# Fitting an antibody to a glyoxalase-like protein

The starting design is an antibody Fv set against a glyoxalase-like domain-containing protein from Enterobacterales.

Target: MSVTGIEKLEFGVDDLTHCARFMRDFGLAGDASGQRFTTLSGARVELNPIHSPDLPPAFEAGNTLRRMTWGVADRAALDALRPKLSRQPAFREIDGALECQDPNGMTLRVQVTQTSRGDAER

Starting design: VH: DVQLVESGGGLVQPGGSLRLSCTVSGITSSNYPMTWVRQAPGKGLEYIGYIEGNGRTDYADSVKGRFTISKDTSKNTVYLQMNSLRAEDTAVYYCAREYSGMRGLALWGQGTLVTVSS VL: DIQMTQSPSTLSASVGDRVTITCQSSQNLDNNGYLSWYQQKPGKAPKLLIYWTNKLQSGVPSRFSGSGSGTEFTLTISSLQPDDFATYYCAGSYNTIRYTFGQGTKLEIK

Computed backbone of the complex, before any changes:
């Protein structure tokens, strides 16, 4: 049972251009879309339109973090978490990942780690 | 501003084949899962199957082995290949999806009619 | 697979009435299961009303509400309006995005 770290943060925002400019100025490497950014450790930050159907429901109004994705070491670690997370609100399994809400209504996603160190490390 | 549009419906003879398309427009990820649901004339809604972003599929027993769901992520399109069609497959076919993190089909296309008749 | 049994099949009511539609699942949904409610008008696609058993979808009037747990769930319209003439469906889901629909309830307004 081991969490390896944060894989992705997904934000819902009204002004994608302004927020994307901030992320670049902050030092994140952007992709061609200008909406997806990467840290040096490989974690990702994504900006989405605030009403995007790709974002889970907001638990409060405004421009907020909408989903936090965590990594675990392997499939066995993920499977060990399933019975524990399945008791949480809004639990579901999709694309081989587990999702639920934490006690504050924040959407959490847990997946086998996919950061750049996950395929070549040993 | 995300829309789903089904196409490819029409008249087909029993035993025939038809491919339906569900095209996604608007600002969205192309890899979000898609569900197919059908409705026979005057009848209720029937789950057909889904495809996940990673390509994994599921099918209702009534269509398993005859229908195949696939996707072309470069075209933002999900397909429903229907083979060995029978009269009971006559229905309006919808594609639908959840908003992420929800347990409910919030987005629906307009539907496309498939008629299986001699 | 879960089965969803919906009642009544047809319901007649007047504007202003409180109406209740019931849905029962063949499996307890308390853990890893949820229920959603849909409205469908003739010639139109279904419209999501309620998700997660009791959460109102954005843009849906507050006169709609959902409740229930275990195997029994209800959709309530607190004061029926002319626009509410439609067929209503429940749908059960469990751990995945696979859905099973109830048979439908046709709500006739007089």
């Amino acid at each position: 049972m081991s969490v390896t770290g944060i894989e992705k943060l997904e934000f819902g925002v009204d002004d994608l251009t302004h927020c994307a400019r901030f992320m670049r100025d902050f030092g994140l490497a952007g992709d061609a879309s200008g909406q997806r950014f990467t840290t040096l450790s490989g974690a990702r930050v994504e900006l989405n339109p605030i009403h995007s159907p790709d974002l889970p429901p907001a638990f409060e109004a405004g421009n907020t973090l909408r989903r936090m994705t965590w990594g675990v070491a392997d499939r066995a670690a993920l499977d060990a978490l399933r019975p524990k997370l399945s008791r949480q609100p809004a639990f579901r399994e999709i694309d081989g990942a587990l999702e639920c809400q934490d006690p504050n209504g924040m959407t959490l996603r847990v997946q086998v780690t996919q950061t750049s160190r996950g395929d070549a490390e040993r | 501003d995300v829309q789903l549009v089904e196409s490819g419906g029409g008249l087909v003879q029993p035993g025939g084949s038809l491919r339906l398309s569900c095209t996604v427009s608007g600002i969205t990820s192309s890899n979000y899962p898609m569900t197919w649901v059908r409705q026979a004339p005057g009848k209720g809604l029937e789950y057909i199957g889904y495809i996940e972003g990673n390509g994994r599929t599921d099918y209702a027993d009534s269509v398993k082995g005859r229908f195949t769901i696939s996707k072309d992520t470069s075209k933002n399109t999900v397909y429903l290949q229907m083979n060995s069609l029978r009269a009971e497959d006559t229905a309006v076919y919808y594609c639908a999806r959840e908003y992420s993190g929800m347990r409910g089909l919030a987005l629906w296309g307009q539907g496309t009619l498939v008629t299986v008749s001699s | 697979d879960i089965q969803m049994t919906q009642s009544p099949s047809t319901l007649s009511a007047s504007v202003g009435d409180r109406v209740t539609i019931t849905c029962q699942s063949s499996q307890n949904l308390d853990n890893n299961g949820y229920l959603s409610w849909y409205q469908q008008k003739p010639g139109k696609a279904p419209k999501l009303l309620i998700y997660w058993t009791n959460k109102l979808q954005s843009g849906v009037p507050s006169r709609f509400s959902g409740s229930g747990s275990g195997t029994e769930f209800t959709l309530t319209i607190s004061s029926l309006q002319p626009d509410d003439f439609a067929t209503y469906y429940c749908a059960g889901s469990y751990n995945t995005i696979r859905y099973t629909f109830g048979q439908g309830t046709k709500l006739e307004i007089k």

With each chain numbered sequentially, heavy-chain loop CDR-H3 spans the target's proline-rich P53–P57 loop and its strand residue R92. CDR-H2 meets target D95, while the light chain rests against target P57, A90 and Q101. All structures and binding outcomes here are computed, not measured in a laboratory. Each round modifies the incumbent, the best design so far.

## CDR-H3 at the proline-rich loop and strand

Q: Round 1 makes heavy-chain R97K and S100V. The arginine forms a salt bridge with target D54, the serine hydrogen-bonds to target R67, and both bond to the target's P53 backbone. In which direction does the pair push predicted binding?

A: Steeply downward, with no reliable pose. Lysine may not reproduce arginine's bonds, and valine lacks serine's hydroxyl; either could be responsible.

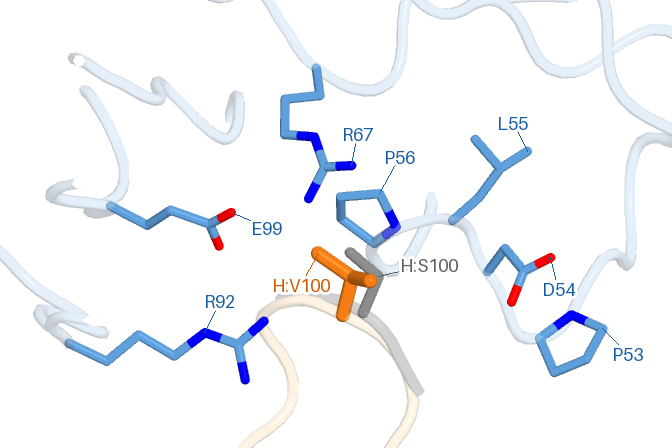
Heavy-chain S100V near target P53–P56 and R67, with the old side chain gray, the new one orange and target residues blue. Dashes in these pictures mark polar contacts in a single prediction; a bond that most other predictions lack is treated as absent in the text.

Q: In round 2, heavy-chain E98Y replaces a glutamate salt-bridged to target R92. Real talk, is that bad news for predicted binding?

A: Yes, it suffers greatly. The placement becomes uncertain, probably because neutral tyrosine cannot balance the arginine's charge.

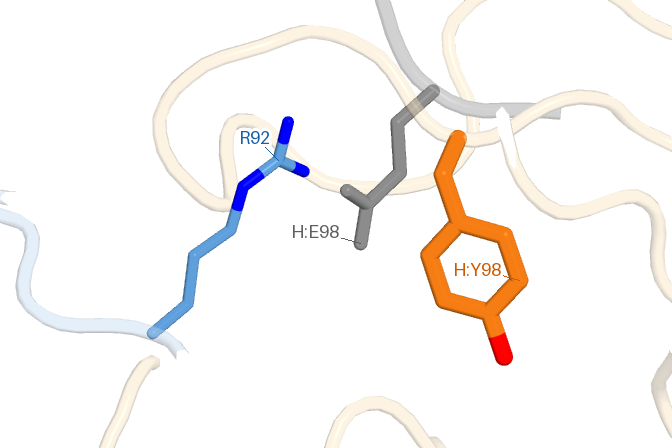
Heavy-chain E98Y overlaid on the incumbent's pose, beside target R92.

Q: Round 3 pairs heavy-chain S100I, at the serine beside target D54 and L55, with light-chain W52N, whose tryptophan lies against target A90 and Q101. Is the variant predicted to hold on as well as before?

A: No, far less well, and no dependable pose emerges. Isoleucine may crowd the loop, while asparagine gives up a broad aromatic surface.

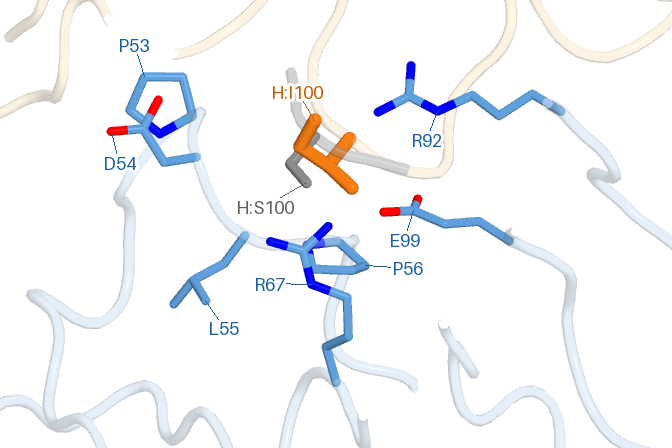
Heavy-chain S100I near target P53–P56 and R67.

## The surrounding antibody loops

Q: Round 4 makes heavy-chain Y32F, where the tyrosine grazes target D54. Which way does predicted binding move?

A: Downward, and the pose is unreliable. The missing hydroxyl apparently matters, though so faint a contact does not explain why.

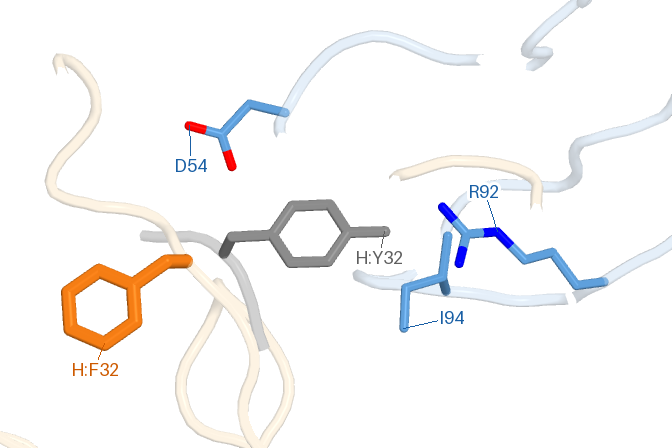
Heavy-chain Y32F with target D54, R92 and I94.

Q: Round 5 combines light-chain N95G and I97V. The asparagine has no lasting contact, and the isoleucine only brushes target R92 and I94. Is this bad news for predicted binding?

A: No, good news: it rises, and this becomes the incumbent. The glycine makes a backbone-to-backbone hydrogen bond with target E93, and the valine nestles against target I94. Smaller side chains may help CDR-L3 settle onto the strand, but neither substitution earns sole credit.

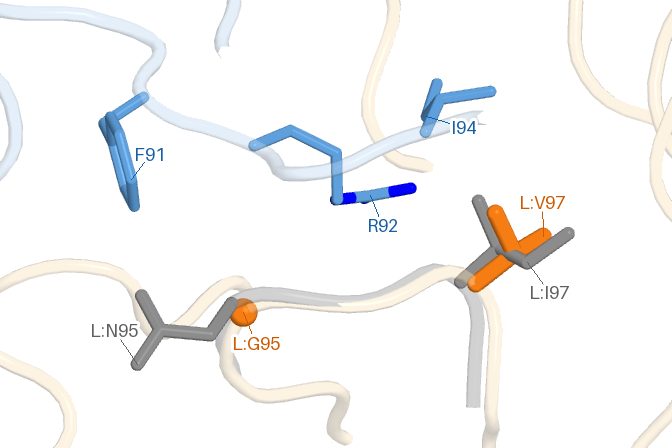
Light-chain N95G and I97V near target F91, R92 and I94.

Q: Round 6 tries heavy-chain G53L and light-chain N32D. The glycine's backbone bonds to target D95, and the asparagine rests on target S86 and F91. Does the modelled grip hold?

A: No, it weakens drastically, leaving no trustworthy pose. Leucine may distort a tight turn, or aspartate's charge may suit the phenylalanine poorly.

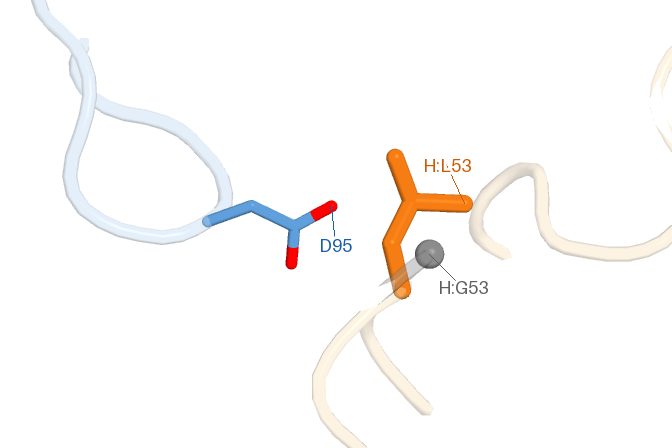
Heavy-chain G53L beside target D95.

Q: Round 7 makes heavy-chain Y99W, at a ring touching target P53, and light-chain Y34D, at a tyrosine contacting target A90 and the F91 backbone. Where does predicted binding go?

A: Nowhere much, so the incumbent stays. Tryptophan covers target H51–P53 and bonds to the L55 backbone, while aspartate forms a salt bridge with target R92. Losses may offset these gains, including light-chain V97's contact with target I94.

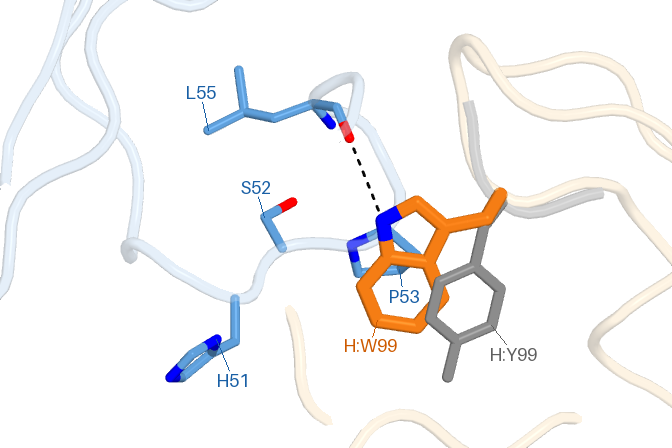
Heavy-chain Y99W with target H51, S52, P53 and L55.

## The heavy chain at target D95 and the proline-rich loop

Q: Round 8 makes heavy-chain E52T and G53S. Both original residues hydrogen-bond with target D95, and the glutamate also leans on target I94. Does predicted binding suffer?

A: Yes, severely, and the placement is unclear. Removing an acid near another acid sounds helpful, but losing glutamate's contacts or glycine's flexibility may cost more.

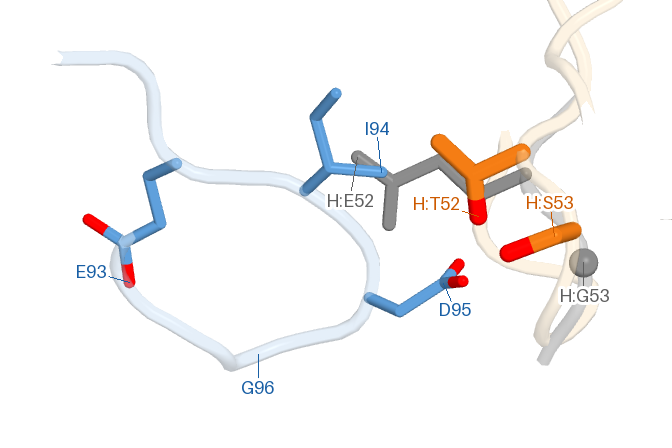
Heavy-chain E52T and G53S overlaid on the incumbent's pose, near target E93–G96.

Q: In round 9, heavy-chain R97F replaces the arginine that engages target P53 and D54. Is the variant expected to hold on as well?

A: No, much less well, with no credible pose. A phenyl ring could cover a proline but supplies neither the salt bridge nor the hydrogen bond, which likely explains the loss.

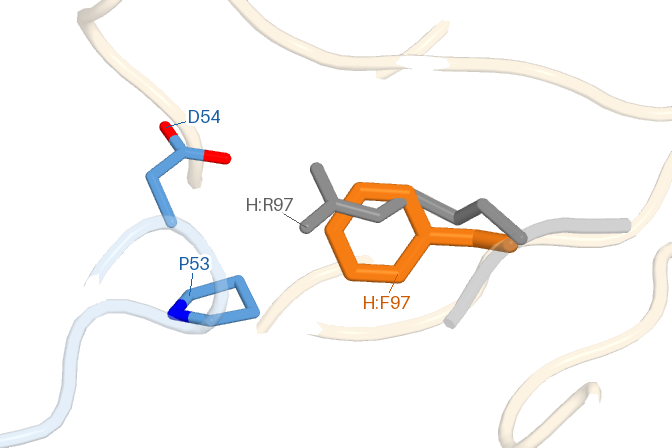
Heavy-chain R97F overlaid on the incumbent's pose, beside target P53 and D54.

Q: Round 10 pairs heavy-chain E52D, at the glutamate on target I94 and D95, with heavy-chain G101I, at a glycine skimming target P56 and P57. In which direction does predicted binding shift?

A: Sharply downward, and the pose is unresolved. Aspartate keeps the charge but may fall short, and isoleucine may strain CDR-H3.

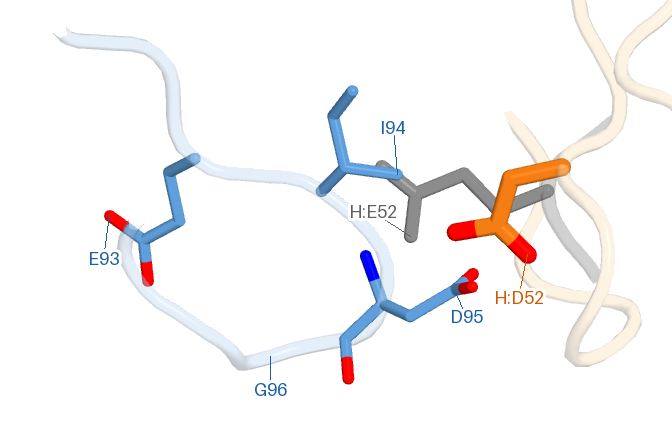
Heavy-chain E52D overlaid on the incumbent's pose, near target E93–G96.

Q: Round 11 tests heavy-chain S100Y alone, replacing the serine tucked against target D54–P56 and bonded to target R67. Is that bad news for predicted binding?

A: Yes, very bad, and no convincing pose remains. Tyrosine keeps a hydroxyl, but its ring is probably too large for this niche.

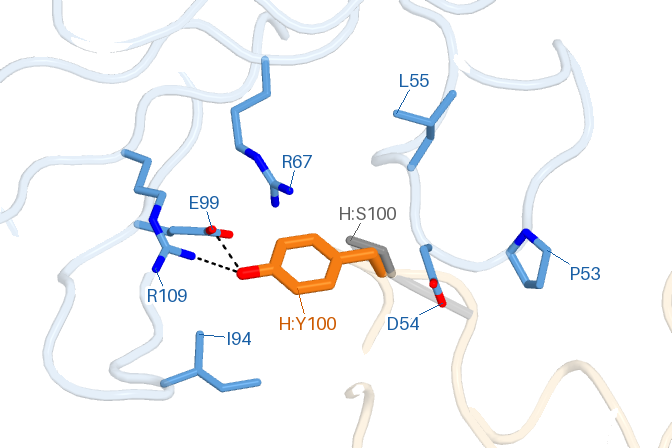
Heavy-chain S100Y near target P53–L55, R67 and E99.

## CDR-L3 at the strand

Q: In round 12, light-chain S93D replaces a serine that scarcely reaches target R92. Is the modelled hold as good as before?

A: Yes, and even better, making this the incumbent. Aspartate forms a salt bridge with target R92, apparently outweighing a lost hydrogen bond between light-chain Y34 and the target's F91 backbone.

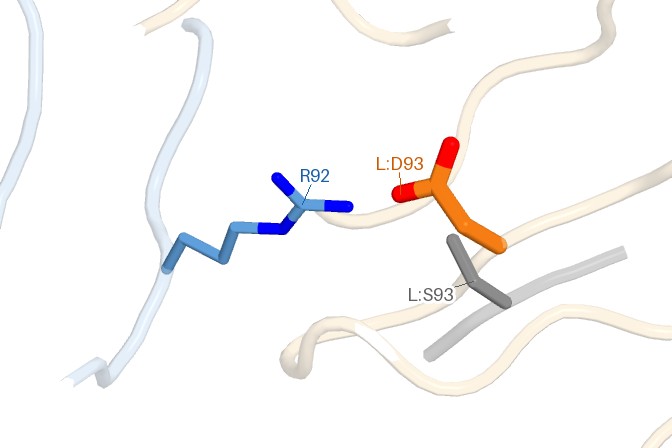
Light-chain S93D beside target R92.

## Across the heavy-chain loops

Q: Round 13 combines heavy-chain E52Y, at the contact with target I94 and D95, and heavy-chain Y99W, at the contact with target P53. Which way is predicted binding pushed?

A: Far downward, without a reliable placement. Since the tryptophan is tolerated in round 7, albeit in different company, the bulky new tyrosine is the likelier cause.

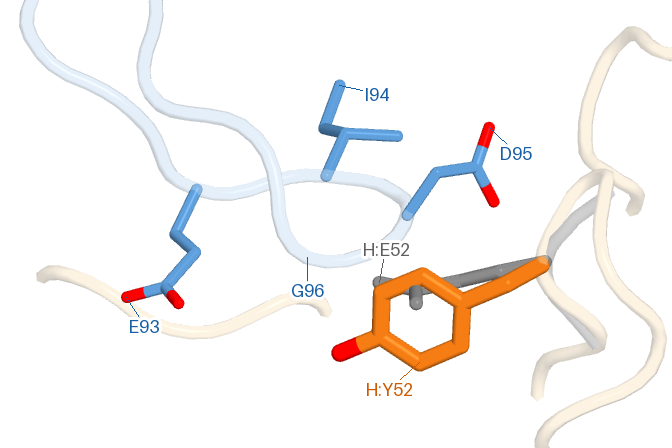
Heavy-chain E52Y overlaid on the incumbent's pose, near target E93–G96.

Q: Round 14 makes heavy-chain I27E and S100D. The isoleucine touches target P49, and the serine lines the proline-rich loop. Does this spell trouble for predicted binding?

A: Yes, it plunges, and the pose is uncertain. Both substitutions add negative charge near target D54, so repulsion is plausible, as is crowding at the serine's site.

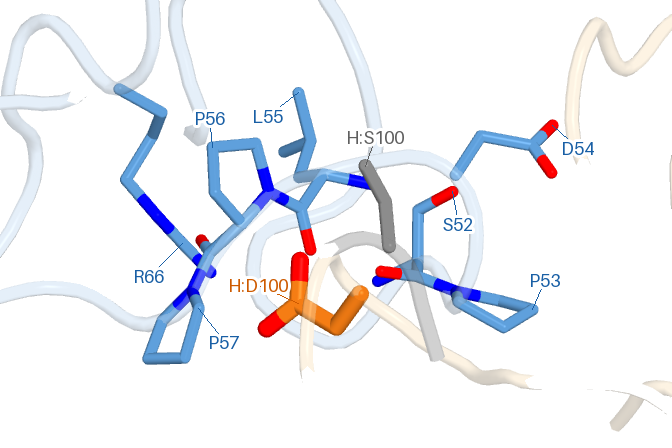
Heavy-chain S100D overlaid on the incumbent's pose, near target S52–P57 and R66.

Q: Round 15 tries heavy-chain E52L and R103S. The glutamate contacts target I94 and D95, and the arginine presses against like-charged target R92. Is the variant predicted to hold on as firmly?

A: No, less firmly. Leucine only grazes target D95, serine hardly reaches target R92, and light-chain G95 loses its bond to target E93. Lost contacts seem to outweigh any relief from repulsion.

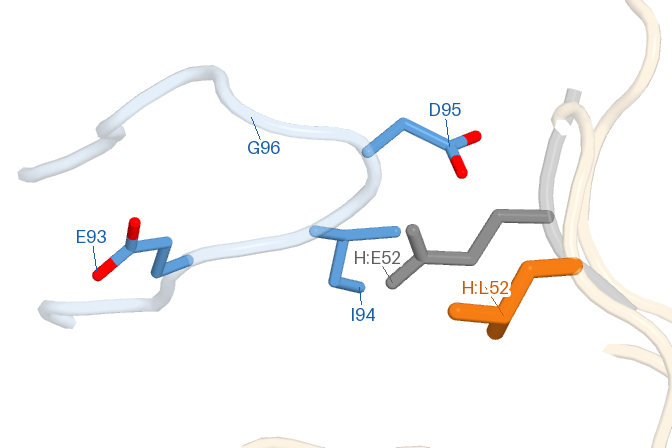
Heavy-chain E52L near target E93–G96.

## Both chains around target R92

Q: Round 16 makes heavy-chain M102I and R103Q, where methionine rests on target P57 and arginine on target R92. Where does predicted binding head?

A: Upward, and both substitutions join the incumbent. Isoleucine keeps the proline contact, while glutamine lies against target A90 and R92 and bonds to the A90 and F91 backbones. Shedding positive charge while keeping contact may help, though the substitutions are not tested separately.

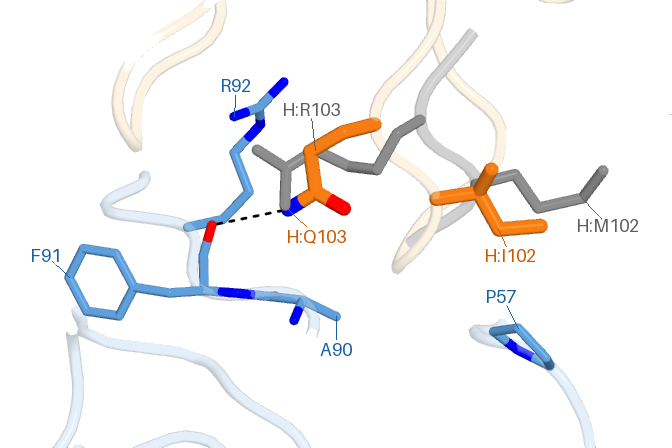
Heavy-chain M102I and R103Q with target P57 and A90–R92.

Q: Round 17 makes light-chain D93N and G95N. The aspartate pairs with target R92, and the glycine bonds to the target's E93 backbone. Is this bad news for predicted binding?

A: No, it is roughly neutral news, and the incumbent stays. The salt bridge disappears, but light-chain N95 keeps the backbone bond and adds contacts across target F91–E93, perhaps compensating. That bond evidently does not require glycine.

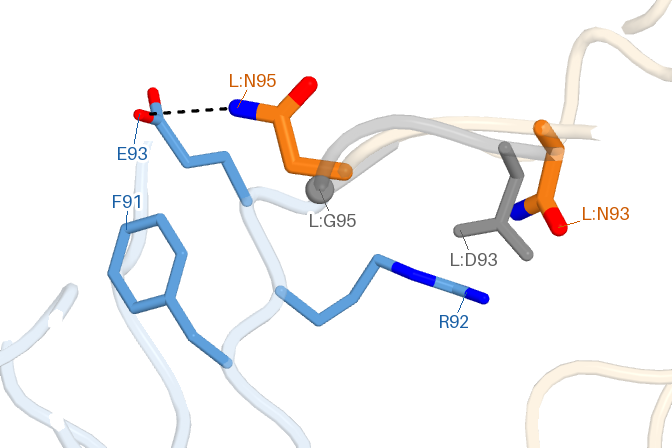
Light-chain D93N and G95N near target F91–E93.

## The whole interface

The best design comes from round 16 and is predicted to bind far better than the start. It carries heavy-chain M102I and R103Q with light-chain S93D, N95G and I97V.

Final design: VH: DVQLVESGGGLVQPGGSLRLSCTVSGITSSNYPMTWVRQAPGKGLEYIGYIEGNGRTDYADSVKGRFTISKDTSKNTVYLQMNSLRAEDTAVYYCAREYSGIQGLALWGQGTLVTVSS VL: DIQMTQSPSTLSASVGDRVTITCQSSQNLDNNGYLSWYQQKPGKAPKLLIYWTNKLQSGVPSRFSGSGSGTEFTLTISSLQPDDFATYYCAGDYGTVRYTFGQGTKLEIK

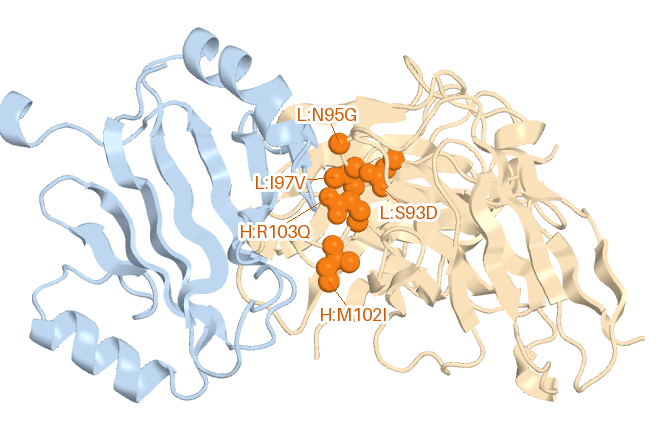
The final complex, with the target pale blue, the binder pale orange and side chains that differ from the start as orange spheres.

At the target's proline-rich loop, the predictions favor heavy-chain R97 opposite target D54, a small serine at heavy-chain 100, and hydrophobic surfaces at heavy-chain 99 and 102 against the prolines. Around target R92, they favor acids at heavy-chain 98 and light-chain 93, with neutral, hydrogen-bonding glutamine at heavy-chain 103. Further along, they favor a backbone bond from light-chain 95 to target E93 and compact light-chain V97 against target I94.

The predictions disfavor aromatic replacements at heavy-chain 97, 98 and 100, and removing the hydroxyl of heavy-chain Y32. Heavy-chain E52 and G53 also look worth keeping beside target D95, despite the neighboring negative charges, although that evidence comes entirely from paired substitutions.